Biochemist: The target is a DUF1232 domain-containing protein from unclassified Deltaproteobacteria.

Target sequence: MSESIVPHISPMTRFVFQHHFERGERPRSELLAGLERWRRQLAEVKRTREFFDAQLAERLLRAAGCLLEELGRANLSAHQRDAISAAILYLVDDDDGEPDFESLIGLDDDAEVMQAVARFVGLDEVAGFFD

Starting nanobody, numbered sequentially: QVQLQESGGGLVQAGGSLRLSCAASGNLSRFEYAGWYRQAPGKEREFVASITSSGSTLYADSVKGRFTISRDNAKNTVYLQMNSLKPEDTAVYYCAVGRKVTKDFPINADYWGQGTQVTVSS

Backbone model:
């Protein structure tokens, strides 16, 4: 299933994405809470880390927000809704407890997932954030 | 809060097979994944295989096609079937479980077993 949605990611990244995809669409409140937590982490990292790709992180946050808004529309298939949920969870979900700055280091994989899902749901402008 | 006990290790000749078992003291459904890791003398611990609560699997390249991970929820047990064993598979094998599958996978599992020795002679 995920091969057709996110065709060019590593086996490790696919394993994680597939897990979130199989959970199905999660409630908006859960997705939004995750994005708000991630935004706070980004703000803290920007204040404390000298070598951090803040522009890529901001593009990821914007793309995730656009995808979350798209879930409010009536024209998405179930698989498209599940893919949006999985992309957002891939970006923001972590172990319970305090988020680790190391979770923000591998943003290239996050960008690949986000771009692929944006294309899968027809949001080519959002996918273009990562060209 | 959960205890993991591995069994089934031992000495086997190259080309042979072993089946490792990992019995959990608690309900495995609390954890999104279970997995096997190994550590050879003088090396860092490395990922071997993982299985999610939905049954999806992931294998290290070095064991793909030779090892099979499975779970039996009724017995609260995770298995690793190891076929076509090579001397390079010699290691202490650890069972582990994690509450969430995150992009930090497979670095940090939440609970670990004590390990079982697998020795593959040439």

Structural biologist: Every structure and outcome here is computed, and none has been confirmed by experiment.

Biochemist: What does the first trial, S54N+L58F in the nanobody's CDR2, do?

Structural biologist: Predicted affinity is lower, so the starting design stays. S54 hydrogen-bonds to target E22, and L58 rests on the target's nonpolar P11, M12 and F15. Larger side chains may fit poorly, but the variant has no reliable pose to show this.

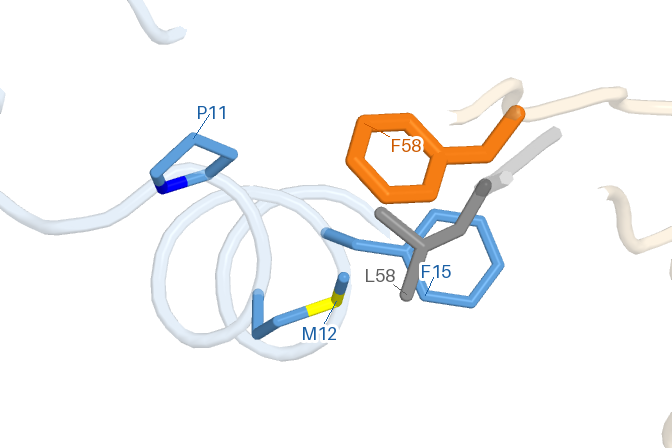
L58F beside target P11, M12 and F15, with the old side chain gray, the new one orange and target residues blue. In every panel, a dashed line is a polar contact in that particular model; a bond that most other predictions lack is treated as absent in the text.

Biochemist: And T52S+S56N, in the same loop?

Structural biologist: The modelled interaction gets stronger, making this the best design so far. S52 still lies against target F15, N56 keeps the hydrogen bond to target E22, and binder T102 loses contact with target D93. These contacts don't explain the gain.

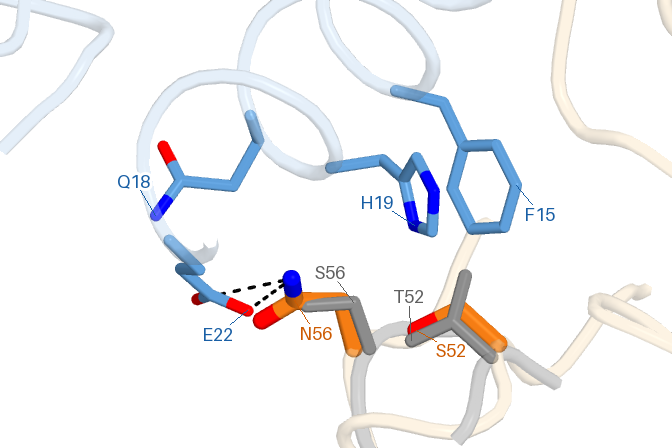
T52S+S56N with target F15, Q18, H19 and E22.

Biochemist: Building on that, what about R99G+F105Y in CDR3?

Structural biologist: It is predicted to bind worse. Glycine gives up R99's salt bridge to target D96. F105 sits against target M12, F15 and V16, whereas the more polar tyrosine only grazes M12. The pose shifts, and binder E32 leaves target H19 and ends up near the like-charged E22.

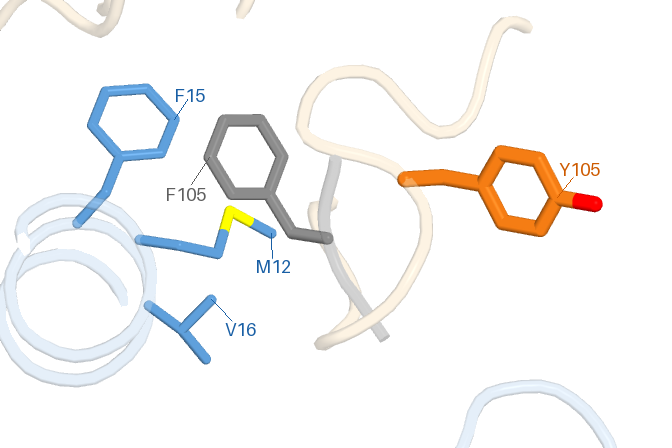
F105Y with target M12, F15 and V16.

Biochemist: How does E32S+R99K fare?

Structural biologist: The modelled interaction gets weaker. In CDR1, E32 packs against target H19 and hydrogen-bonds to it, while the shorter serine hardly reaches it. K99 keeps arginine's charge but not its salt bridge to target D96. Either loss could be responsible.

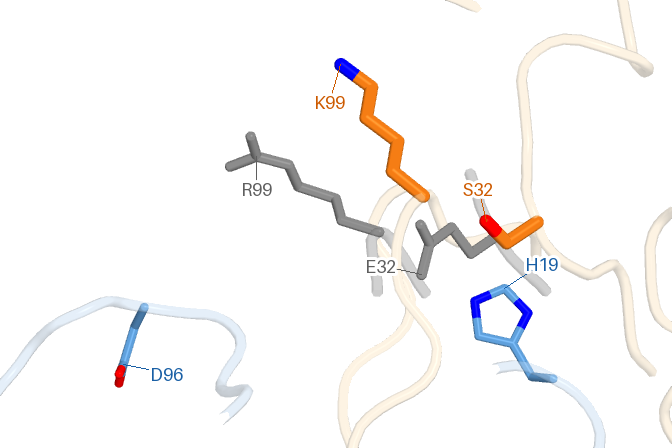
E32S+R99K with target H19 and D96.

Biochemist: What happens with S50D+N56R in CDR2?

Structural biologist: Predicted affinity is much lower, and the variant cannot be placed with confidence. S50 only brushes target F15, and N56 hydrogen-bonds to target E22. Arginine could in principle pair with that glutamate, but its bulk, or aspartate's charge near the F15 ring, may interfere.

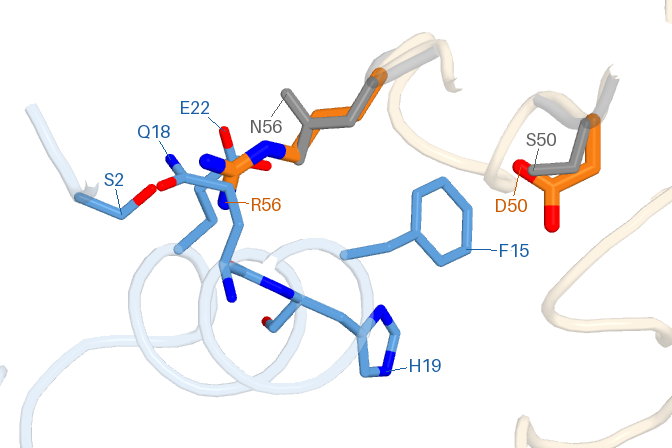
S50D+N56R laid onto the earlier pose, with target F15, Q18, H19 and E22.

Biochemist: And E32K+I51V?

Structural biologist: That pair is predicted to diminish binding sharply, leaving no dependable pose. I51, in CDR2, has only marginal contact with target F15. Lysine reverses the charge at 32 and cannot accept a hydrogen bond from target H19, a plausible cause that this trial doesn't isolate.

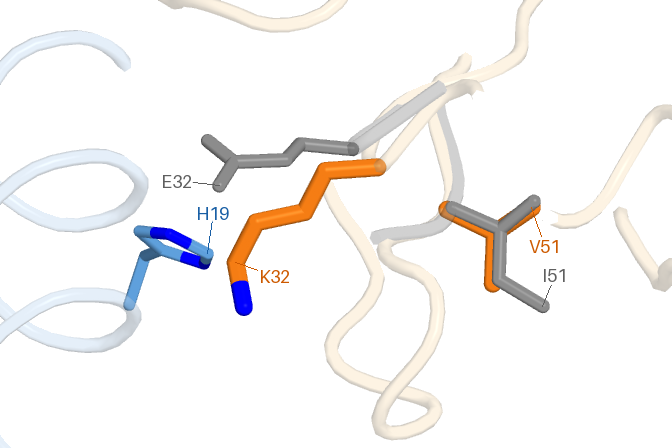
E32K+I51V laid onto the earlier pose, with target H19.

Biochemist: What does K103M+N108R do in CDR3?

Structural biologist: The modelled interaction gets far weaker, and the pose is uncertain. Binder K103 packs against target Y90, S103 and D110, hydrogen-bonds to the L91 backbone and forms a salt bridge with D110. Methionine can mimic its greasy stem but not its charged tip. Binder N108 merely skims target D95.

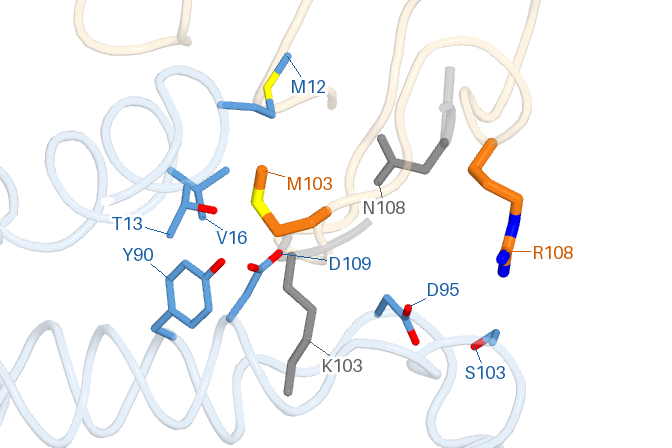
K103M+N108R with target M12, Y90, D95 and S103.

Biochemist: And K103Y alone?

Structural biologist: It too is predicted to bind much worse, with no trustworthy pose. Here a single mutation is responsible. Both replacements remove the positive charge, so I infer that the site needs an ammonium group reaching target D110 and the L91 backbone.

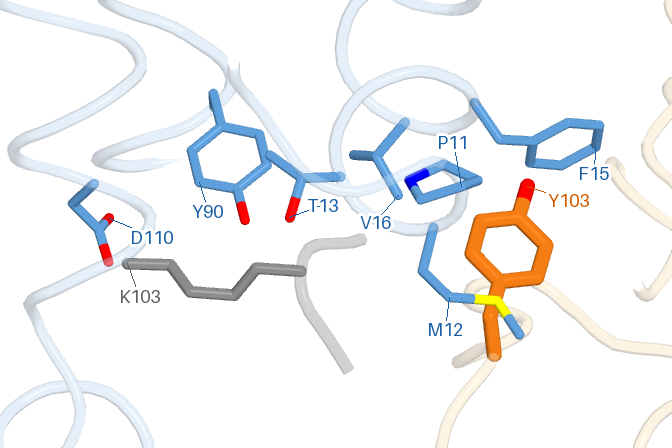
K103Y laid onto the earlier pose, with target M12, V16, Y90 and D110.

Biochemist: What about V101I, in the same loop?

Structural biologist: This is predicted to boost binding and is carried forward. Isoleucine touches the same target residues as valine: F15, V16 and H19. Its extra carbon probably fills that largely nonpolar patch more snugly while keeping the branched shape.

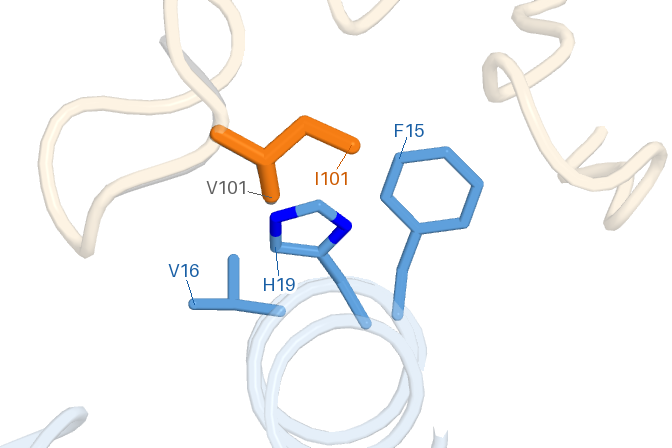
V101I with target F15, V16 and H19.

Biochemist: How does T57D+L58F compare with that design?

Structural biologist: Predicted affinity is far lower. Position 57 still just grazes target F15, and F58 covers target P11, M12 and F15 as leucine does. However, binder F47 loses contact with target M12, and binder N108 loses a hydrogen bond to target D95. Both trials containing L58F do worse, though neither tests it alone.

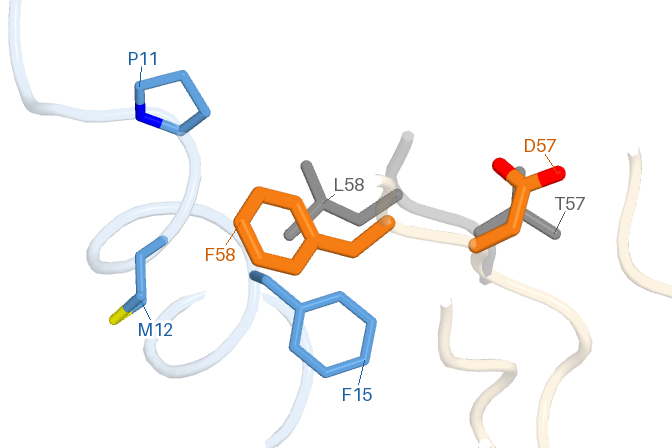
T57D+L58F with target P11, M12 and F15.

Biochemist: And S52H+S54D?

Structural biologist: The modelled interaction gets much weaker, with no clear placement. Histidine may be too large where S52 meets target F15. Aspartate replaces S54's hydrogen bond to target E22 with a charge that would be expected to repel it.

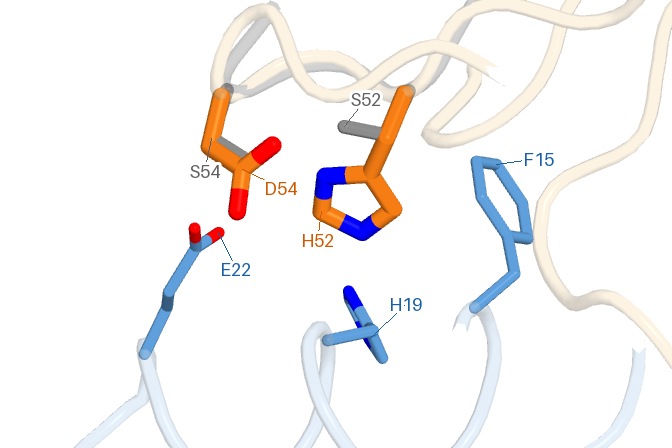
S52H+S54D laid onto the earlier pose, with target F15, H19 and E22.

Biochemist: What comes of S50N+K100W?

Structural biologist: It is predicted to bind far worse. Position 50 keeps its faint contact with target F15. Binder K100, in CDR3, forms a salt bridge with target D93, hydrogen-bonds to the D94 backbone and leans on D95. Tryptophan retains only the D95 contact, suggesting that this acidic loop prefers charge to bulk.

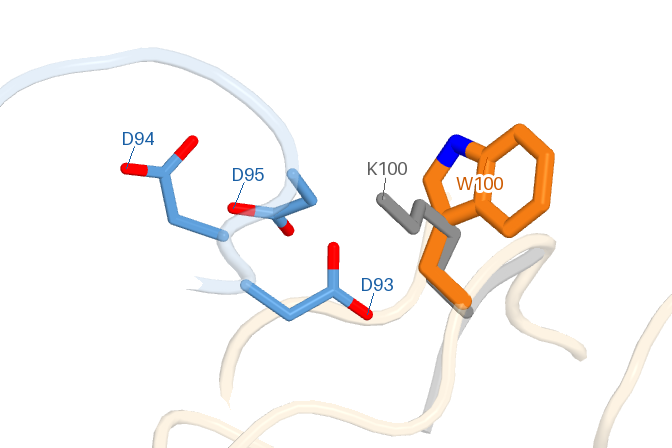
K100W with target D93, D94 and D95.

Biochemist: What about S50D+P106V?

Structural biologist: Predicted affinity is again much lower, and the pose is unresolved. P106 sits against target M12, and its ring may also brace CDR3 in a way valine cannot. S50D again puts a charge near target F15, so either mutation could be the cause.

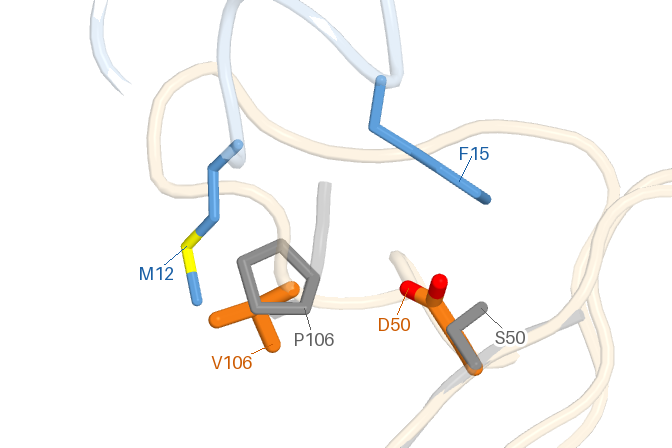
S50D+P106V laid onto the earlier pose, with target M12 and F15.

Biochemist: And N56S+I107E?

Structural biologist: These are predicted to diminish binding greatly, without a credible pose. N56 hydrogen-bonds to target E22, but so does serine in the starting design. I107, in CDR3, has no consistent target contact. The contacts leave this drop unexplained.

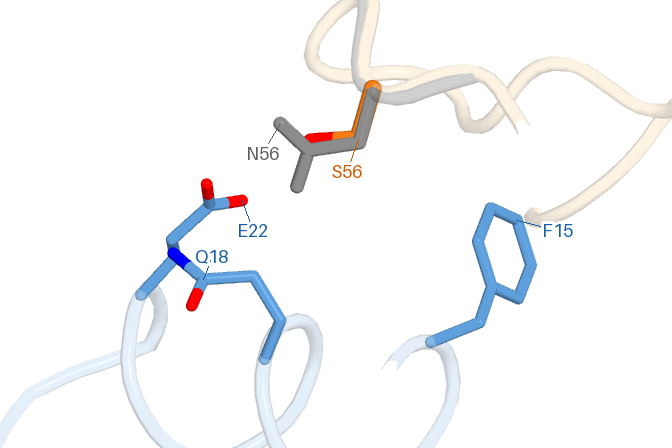
N56S laid onto the earlier pose, with target F15, Q18 and E22.

Biochemist: How does S52Y+L58M do?

Structural biologist: The modelled interaction gets far weaker, and no pose is convincing. Like histidine, tyrosine puts a ring where the small S52 meets target F15, so crowding is plausible. Flexible methionine might also cover target P11, M12 and F15 less well than L58.

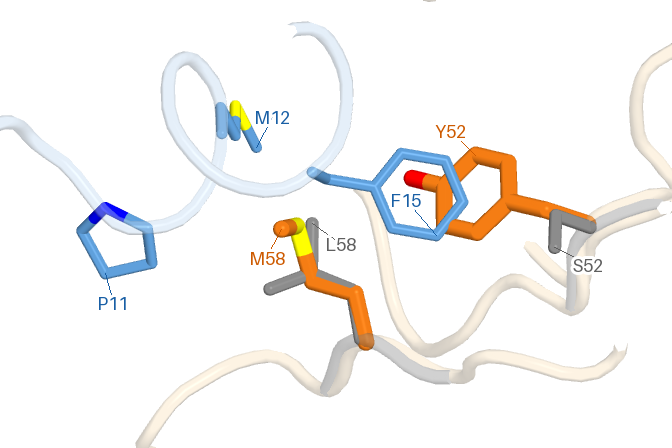
S52Y+L58M laid onto the earlier pose, with target P11, M12 and F15.

Biochemist: What happens with D104N+I107E?

Structural biologist: Predicted affinity is higher, and this becomes the best design so far. Binder D104 lies close to target D95 and D100, all negatively charged. Asparagine is similar in size but neutral, and it hydrogen-bonds to both. Position 107 still makes no lasting contact, so relieved repulsion is the likely explanation, though D104N is never tested alone.

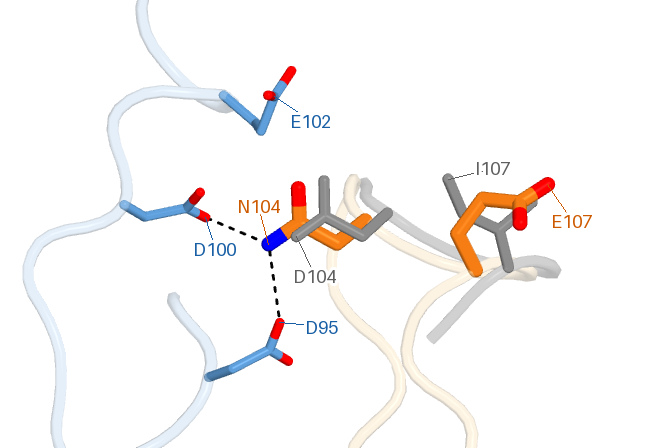
D104N+I107E with target D95, D100 and E102.

Biochemist: And N56S+F105P on that background?

Structural biologist: It is predicted to bind worse. Proline keeps F105's contact with target M12 but loses F15 and V16. S56 trades asparagine's hydrogen bond to target E22 for one to the F15 backbone. Binder S52 gains a hydrogen bond to target H19, but binder E32, S54 and K100 each lose one, suggesting a broader rearrangement.

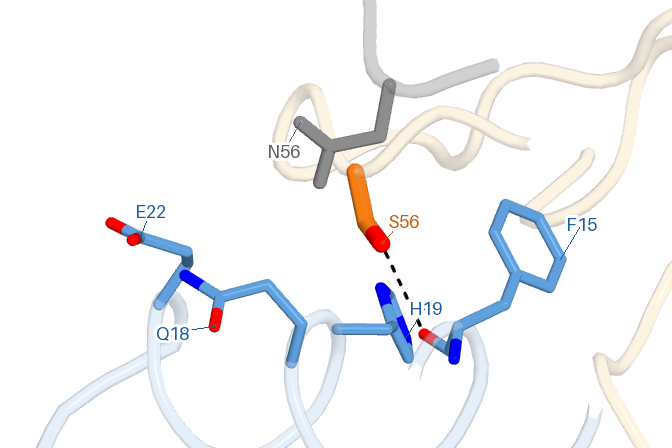
N56S with target F15, Q18, H19 and E22.

Biochemist: Which design is best overall?

Structural biologist: The one carrying T52S+S56N+V101I+D104N+I107E. It is predicted to bind far better than the start, with a confidently modelled interface.

Its sequence: QVQLQESGGGLVQAGGSLRLSCAASGNLSRFEYAGWYRQAPGKEREFVASISSSGNTLYADSVKGRFTISRDNAKNTVYLQMNSLKPEDTAVYYCAVGRKITKNFPENADYWGQGTQVTVSS

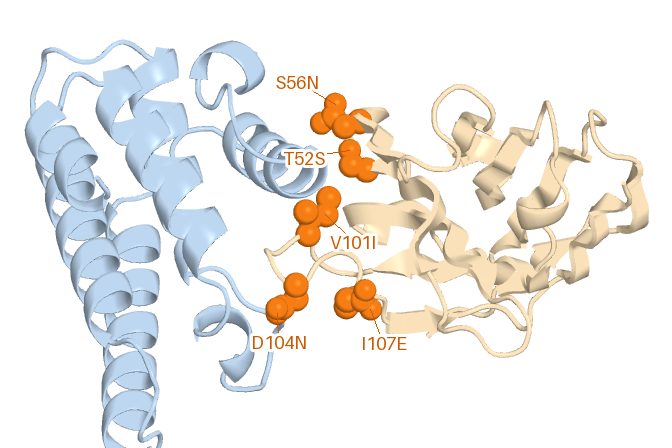
The final complex, with the target pale blue, the binder pale orange and side chains that differ from the start as orange spheres.

Biochemist: So what does this target want from a binder?

Structural biologist: The predictions favor nonpolar cover for the target's helical patch of P11, M12, F15 and V16, supplied by binder L58, I101, F105 and P106, with a small residue at 52. Along the patch's polar edge, they favor binder E32 for target H19, and the neutral hydrogen-bonders S54 and N56 for target E22.

The target's acidic surface is best met by positive or neutral polar side chains: binder K103 for D110, K100 for D93 and D96, and T102, N104 and N108 around D95. The predictions disfavor removing either lysine, placing acids beside the target's carboxylates, putting rings at 52, or replacing L58, R99 or F105. Only the preferences for lysine at 103 and isoleucine at 101 rest on single mutations, and the others are inferred from pairs.